# Nanobody substitutions against the Elf-5 PNT domain

The target was the PNT domain of bovine ETS-related transcription factor Elf-5.

Target sequence: YPAFEHQTACDSYWTSVHPEYWTKRHVWEWLQFCCDQYKLDANCISFCHFNISGLQLCGMTQEEFMEAAGVCGEYLYFILQSIRSQG

Starting nanobody, numbered sequentially along the chain: DVQLVESGGGLVQPGGSLRLSCAASGFISSILVMGWFRQAPGKEREFIGGITIGDGGTYYAVSVKGRFTISRDNSKNTLYLQMNSLRPEDTAVYYCAALAIARESPYGLDQYWGQGTLVTVSS

This is the structural model for those sequences.
Amino acid sequence: YPAFEHQTACDSYWTSVHPEYWTKRHVWEWLQFCCDQYKLDANCISFCHFNISGLQLCGMTQEEFMEAAGVCGEYLYFILQSIRSQG
Amino acid sequence: DVQLVESGGGLVQPGGSLRLSCAASGFISSILVMGWFRQAPGKEREFIGGITIGDGGTYYAVSVKGRFTISRDNSKNTLYLQMNSLRPEDTAVYYCAALAIARESPYGLDQYWGQGTLVTVSS
């Protein structure tokens, strides 16, 4: 077999990986980005509830986002739905 | 760059209505979503709802659902917020926001803000 360059999705920046393929690290990087860039109160977010993959994240309901992130959860849910629809 | 300018704020009595406008200009083809936030004195800025540009889907926070309506005029690149059945608790500075595709990335969106328009609901 020819030697492959090691190509893993987990080495990509989360900003170029579709949310369904995000690793747990990508999910946490995305949450941190949202807090920093969108000025969300990180104290509202239960980060332990987001120790999950992108596939699990994309399966969460709006109510689950609100339970995990309080008032921030409504905006996070909206953002996620919006970027998921990007091919 | 994207520029957003809100208008339409003012003083209104409880139970009244107001319509806010947000005109978008600049590199508007990059905008994926637009939305409204509000910030009452001494409180954090609160997301109240938004619209996706592609399919026109709308989303509302529980606190305003059924009273507020978001719409957009594609020909004018203008976002609207129709506020009905206003309550004193709706008193805030209302901000328009847009999320736009960053140049090299489809999923890390840049957020842009208007300067805000004050809505006061008082008898």
């Amino acid at each position: 077999y020819p030697a492959f360059e090691h190509q893993t999705a987990c080495d990509s920046y989360w900003t170029s990986v579709h949310p369904e393929y995000w690793t747990k690290r990508h999910v946490w990087e995305w949450l941190q980005f949202c807090c920093d860039q969108y000025k969300l109160d990180a104290n509202c977010i239960s980060f332990c509830h987001f120790n999950i993959s992108g596939l699990q994240l994309c399966g969460m309901t709006q109510e689950e986002f609100m339970e995990a992130a309080g008032v921030c959860g409504e905006y996070l849910y909206f953002i996620l739905q919006s970027i998921r629809s990007q091919g | 760059d994207v520029q957003l300018v809100e208008s339409g704020g003012g003083l209104v009595q409880p139970g009244g209505s107001l319509r806010l406008s947000c005109a978008a200009s600049g590199f508007i083809s990059s905008i994926l979503v637009m939305g409204w936030f509000r910030q009452a004195p001494g409180k954090e800025r609160e997301f109240i709802g938004g619209i996706t540009i592609g399919d026109g889907g709308t989303y509302y926070a529980v606190s305003v659902k059924g009273r507020f309506t978001i719409s957009r005029d594609n020909s004018k690149n203008t976002l609207y917020l129709q506020m009905n059945s206003l309550r004193p608790e709706d008193t805030a500075v209302y901000y328009c926001a847009a999320l736009a595709i960053a140049r090299e990335s489809p999923y890390g969106l840049d957020q842009y803000w208007g300067q805000g328009t004050l809505v006061t609901v008082s008898s």

All structures here were computed, and the binding outcomes are predictions from those models, not measurements.

## CDR3 and the CDR1 edge

Round 1 tried Ile101Arg in the binder's CDR3, where isoleucine only grazed target Gln86. The prediction: probably a worse binder than the starting design. The variant could not be placed reliably on the target, so no contacts were available to explain the drop.

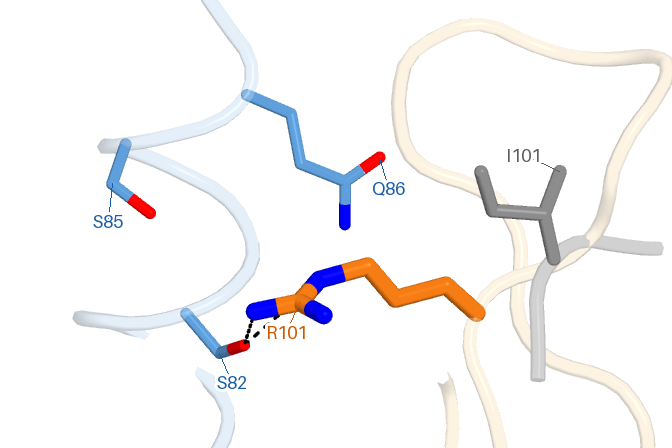
Binder Ile101Arg beside target Ser82, Ser85 and Gln86, with the old side chain gray, the new one orange and target residues blue. Dashes in these pictures mark polar contacts in a single prediction; the text follows the consensus of the predictions, so the two can differ.

Round 2 made Leu109Val in CDR3. The leucine rested against target Ile83, and its backbone hydrogen-bonded to target Tyr38. The complex was predicted to be far looser than with the running best, and its geometry was uncertain. Valine is shorter and branches next to the backbone, so it may have both fallen short of Ile83 and disturbed that bond.

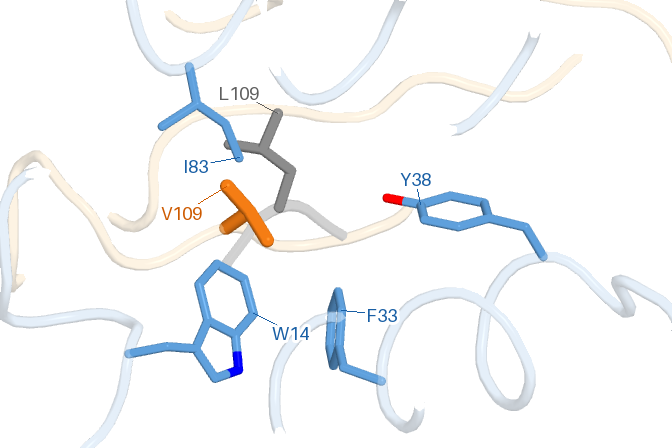
Binder Leu109Val with target Trp14, Phe33, Tyr38 and Ile83.

Round 3 combined Leu32Ser in CDR1 with Ile101Arg. The leucine lay against target Gln86, which the isoleucine just brushed. Judged against the running best, the predicted effect was neutral, and the pair was not kept. Binder Ser32 found no consistent partner, while Arg101 skimmed Gln86. Nearby, binder Tyr107 gained a backbone hydrogen bond to Gln86 but lost target Pro19. Since Ile101Arg alone had fared worse, the serine seemed to compensate.

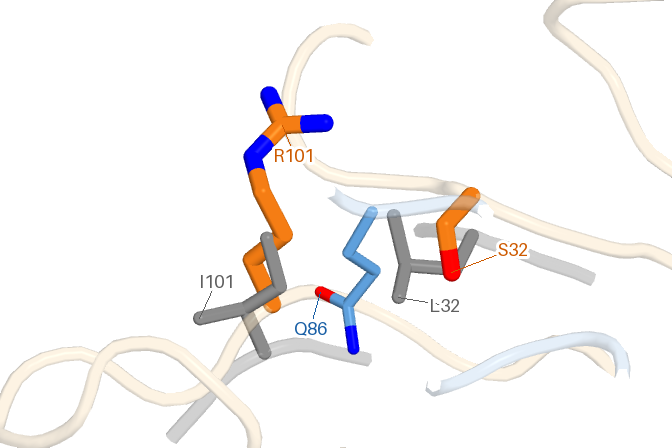
Binder Leu32Ser and Ile101Arg around target Gln86.

Round 4 turned to Leu32Thr, replacing the same leucine against target Gln86. It was predicted to hurt binding. No dependable model of the complex emerged, though threonine's branching close to the backbone may have been awkward here.

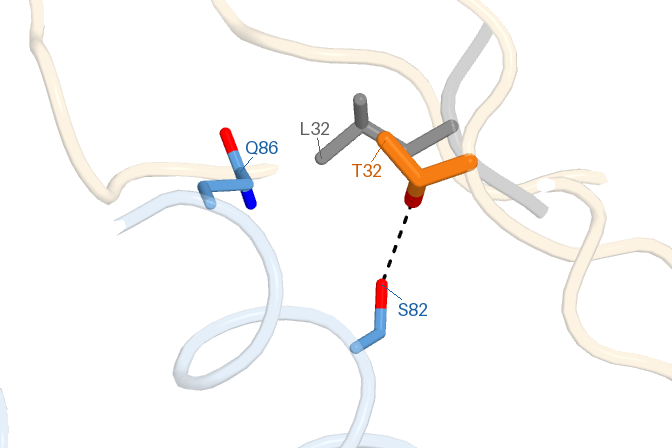
Binder Leu32Thr near target Ser82 and Gln86.

Round 5 tested Gln111Phe in CDR3, where glutamine leaned on target Tyr38 and hydrogen-bonded to target Tyr75. The computed verdict: probably a much worse binder. The modelling did not settle on a binding arrangement. Phenylalanine cannot make that hydrogen bond, and its ring may also have crowded the tyrosines.

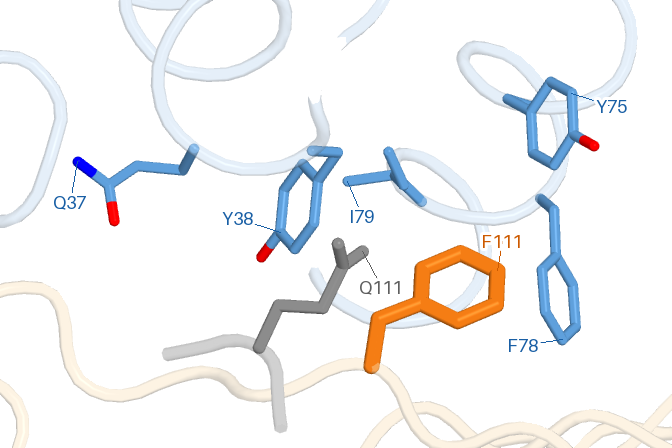
Binder Gln111Phe among target Gln37, Tyr38, Tyr75, Phe78 and Ile79.

Round 6 made Ser105Arg in CDR3. The serine sat against target Thr15 and hydrogen-bonded to both its backbone and its side chain. The modelled complex was likely tighter, and this variant became the running best. Arg105 still touched Thr15 without either bond, while the backbone of binder Pro106 gained a hydrogen bond to target Gln86. A better-seated loop may have outweighed the lost bonds.

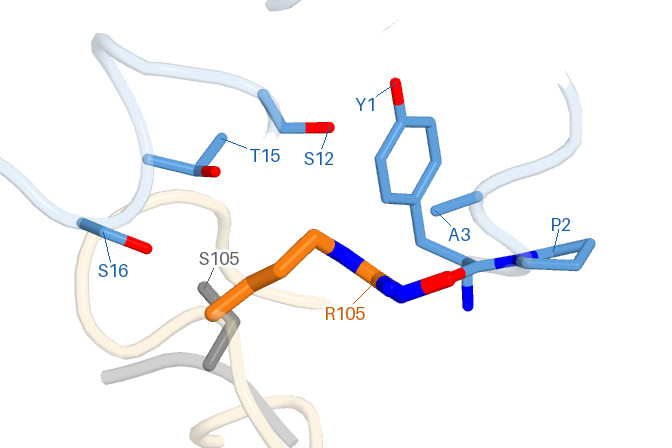
Binder Ser105Arg with target Tyr1, Pro2, Ala3, Ser12, Thr15 and Ser16.

Round 7 tried Tyr107Phe in CDR3. The tyrosine covered target Thr15 through Pro19 plus Ile83, and shared a backbone-to-backbone hydrogen bond with Thr15. The expected effect on binding was neutral, so tyrosine stayed. Phenylalanine preserved all those contacts and added target Gly87. Binder Leu99 reached target Ile79, while binder Pro106 lost its hydrogen bond. The hydroxyl apparently contributed little.

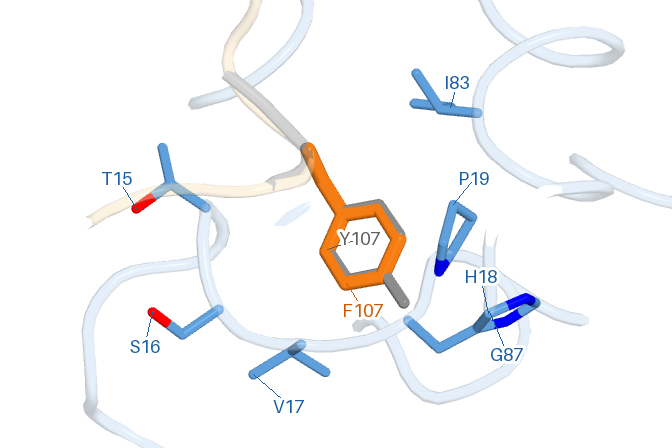
Binder Tyr107Phe against target Thr15 through Pro19, Ile83 and Gly87.

## Along the target helix from Phe78 to Gln86

Round 8 brought together Leu32Tyr and, in CDR2, Gly50Phe. The leucine now contacted target Ser82 and Gln86, and the glycine was just within reach of target Phe78. The pair was predicted to hurt binding badly, and no trustworthy placement was found. Two added rings may have overfilled the space along the helix, but neither could be blamed individually.

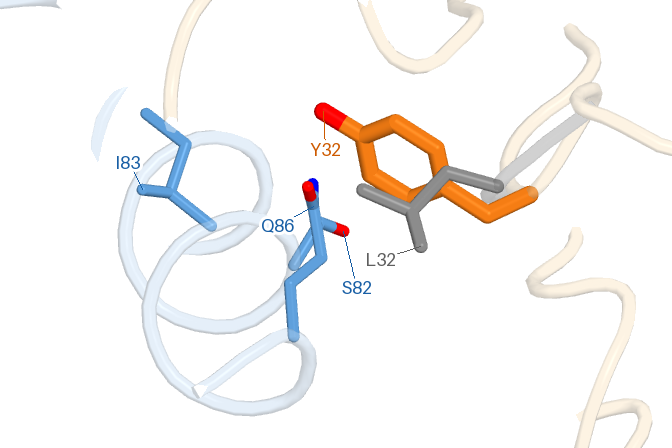
Binder Leu32Tyr beside target Ser82, Ile83 and Gln86.

Round 9 tested Ile101Tyr, at an isoleucine that by then rested on target Gln86. The prediction: probably a neutral change, and it was not carried forward. The tyrosine made only glancing contact with Gln86, and binder Leu32 lost target Ser82. The larger ring seemed to find no extra surface to cover.

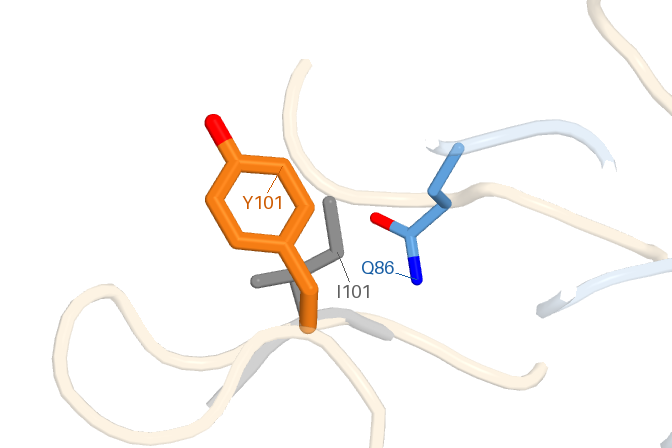
Binder Ile101Tyr next to target Gln86.

Round 10 paired Leu32Thr with Arg105Lys. The leucine touched target Ser82 and Gln86, and the arginine touched target Thr15. The computed complex was likely looser than with the running best. Thr32 hydrogen-bonded to Ser82 but left Gln86, Lys105 stayed on Thr15, and binder Pro106 lost its bond to Gln86. Reduced contact with that glutamine was a plausible cause. Threonine had already fared worse alone, so this said little about lysine.

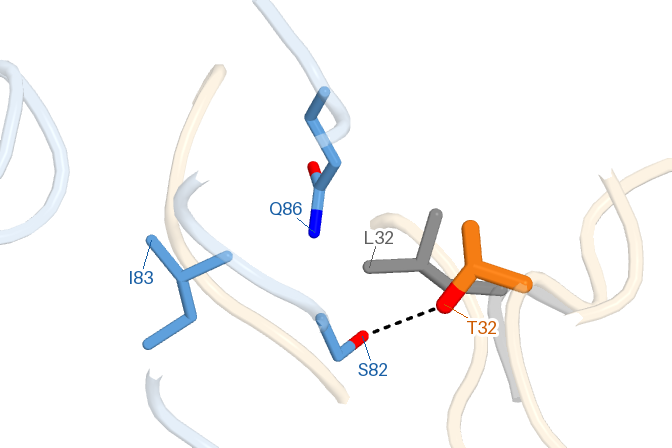
Binder Leu32Thr with target Ser82, Ile83 and Gln86.

Round 11 combined Val33Ala in CDR1 with Ile101Arg. The valine lay against target Phe78 and Ser82, and the isoleucine against target Gln86. The predicted effect was a large improvement, and both substitutions joined Ser105Arg in the running best.

Ala33 retained Phe78, while Arg101 only grazed Gln86. Binder Thr52 gained target Gln81, binder Leu99 traded target Tyr38 for Phe78 and Ile79, and binder Leu32 lost Ser82. A smaller residue at 33 may have let its neighbours settle onto the helix. Alanine was never tested alone, however, so the credit belonged to the pair.

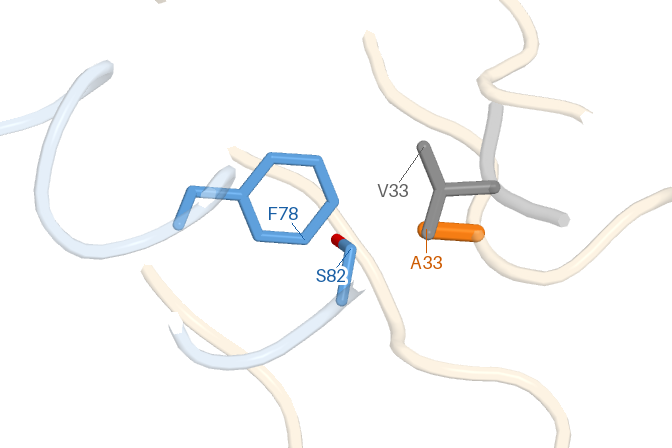
Binder Val33Ala facing target Phe78 and Ser82.

## Aromatic contacts around CDR2 and CDR3

Round 12 returned to Tyr107Phe in this new background, with the tyrosine still spanning target Thr15 through Pro19 and Ile83. It was not predicted to change binding and was not kept. Phenylalanine held the same contacts and backbone bond, although binder Tyr60 lost a backbone hydrogen bond to target Gln62. Again the hydroxyl looked dispensable.

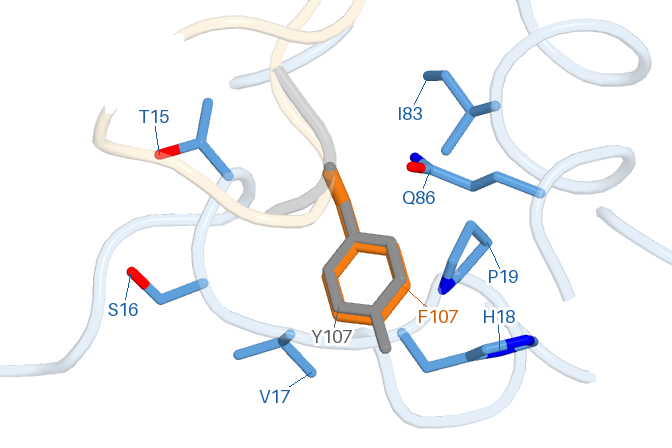
Binder Tyr107Phe with target Thr15 through Pro19, Ile83 and Gln86.

Round 13 made Gly50Met and Tyr59His in CDR2. The glycine scarcely met target Phe78, while the tyrosine lay across target Tyr77, Phe78 and Gln81. The modelled result: probably a far worse binder.

Met50 reached target Tyr75 and Phe78. His59 kept Phe78 and hydrogen-bonded to target Gln62, but gave up Tyr77 and Gln81. Elsewhere in the binder, Phe47 lost target Phe78, Thr52 lost target Gln81, and Tyr60 lost its hydrogen bond. Methionine may have displaced existing packing while histidine covered less of the helix, though their effects could not be separated.

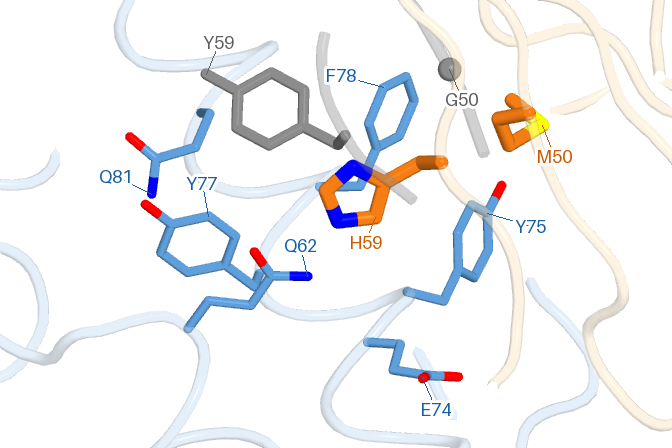
Binder Gly50Met and Tyr59His with target Gln62, Glu74, Tyr75, Tyr77, Phe78 and Gln81.

Round 14 paired Leu32Ser with Gln111His. The leucine contacted target Gln86, while binder Gln111 touched target Tyr38 and hydrogen-bonded to target Tyr75. The complex was predicted to be about as tight as with the running best, which stayed in place. Ser32 touched and hydrogen-bonded to Gln86, and His111 contacted both tyrosines while preserving the Tyr75 bond. Binder Arg45 also came near target Lys39, and those like charges may have offset the added contacts.

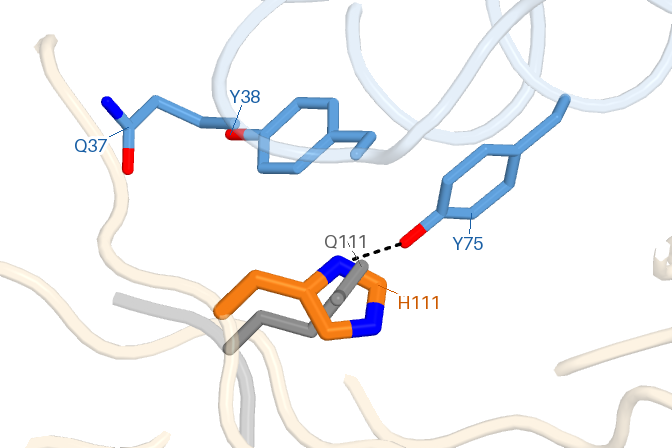
Binder Gln111His beside target Gln37, Tyr38 and Tyr75.

Round 15 tried Gln111Ala, trimming the same side chain between target Tyr38 and Tyr75. Against the running best, the computed effect was a reduction in binding. Alanine still touched Tyr38, and binder Arg105 picked up target Ala9, but the Tyr75 hydrogen bond was gone. That bond probably mattered, since phenylalanine also lacked the means to make it and had fared poorly.

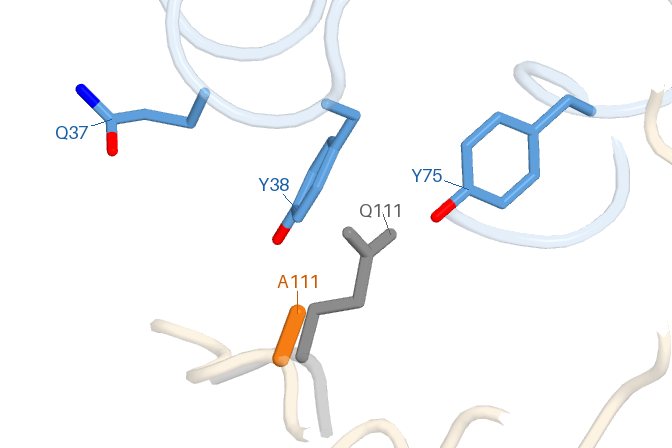
Binder Gln111Ala beside target Gln37, Tyr38 and Tyr75.

## CDR1 against the helix

Round 16 took Leu32Ser by itself, replacing the leucine on target Gln86. It was predicted to help binding and entered the running best. Serine kept that contact and added a hydrogen bond to Gln86. Binder Ala33 and Thr52 both reached target Ser82, and binder Leu99 regained target Tyr38.

A small, unbranched polar residue seemed to fit, as threonine's hydroxyl had not been enough. The comparison also suggested that His111 had cancelled serine's benefit in round 14.

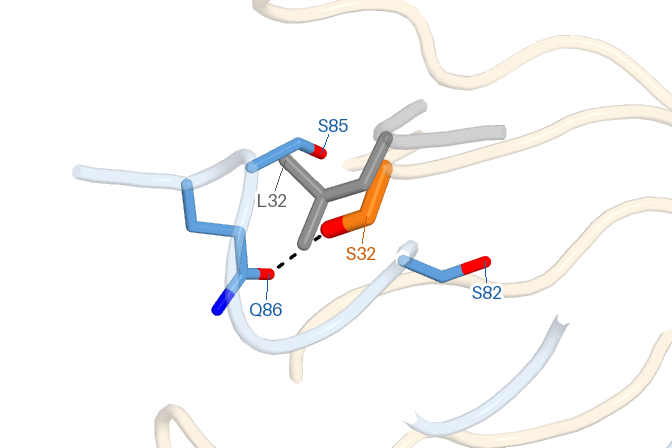
Binder Leu32Ser with target Ser82, Ser85 and Gln86.

Round 17 made Ala33Glu, where alanine sat against target Phe78 and Ser82. The prediction: probably a far worse binder, so alanine stayed. No reliable complex was obtained. Glutamate likely forced both bulk and a poorly solvated charge into a tight spot beside an aromatic ring.

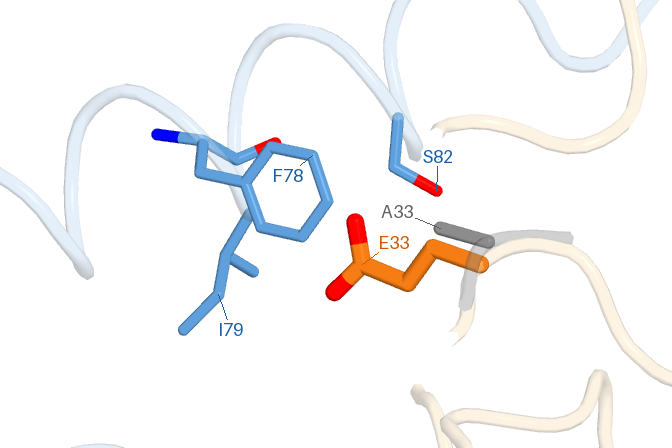
Binder Ala33Glu facing target Phe78, Ile79 and Ser82.

## The whole interface

The overall best was the round 16 design, carrying Leu32Ser, Val33Ala, Ile101Arg and Ser105Arg. It was predicted to bind far better than the start, with a confidently modelled interface.

Final sequence: DVQLVESGGGLVQPGGSLRLSCAASGFISSISAMGWFRQAPGKEREFIGGITIGDGGTYYAVSVKGRFTISRDNSKNTLYLQMNSLRPEDTAVYYCAALARARERPYGLDQYWGQGTLVTVSS

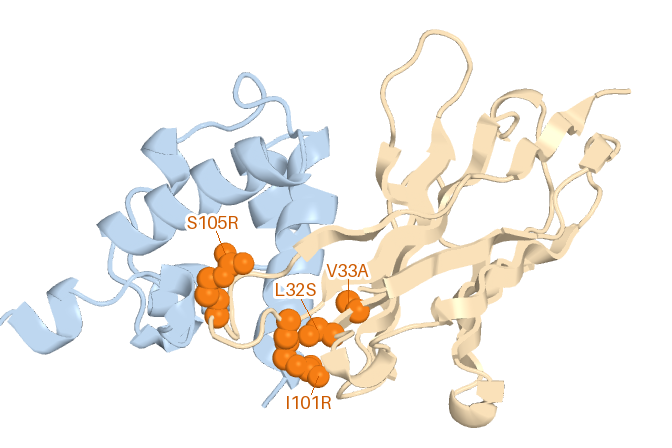
The final complex, with the target pale blue, the binder pale orange and side chains that differ from the start as orange spheres.

The predictions favored close packing along the target helix from Glu74 to Gln86. Binder Phe37, Phe47, Tyr59 and Leu99 supplied aromatic and hydrophobic cover around target Tyr75 and Phe78. Alongside them, the best binder had small residues: Ser32 bonding to target Gln86, Ala33 and Gly50.

In CDR3, the models favored leucine over valine at 109 and a hydrogen-bonding glutamine at 111. Either tyrosine or phenylalanine served at 107, and arginine was preferred to serine at 105. Position 101 looked peripheral, and arginine there showed no benefit alone.

The changes to avoid, by these predictions, were threonine at binder position 32, glutamate at 33, a shortened side chain at 109 and loss of the hydrogen bond at 111. Bulk at 50 also looked risky, although it was only tried together with Leu32Tyr or Tyr59His.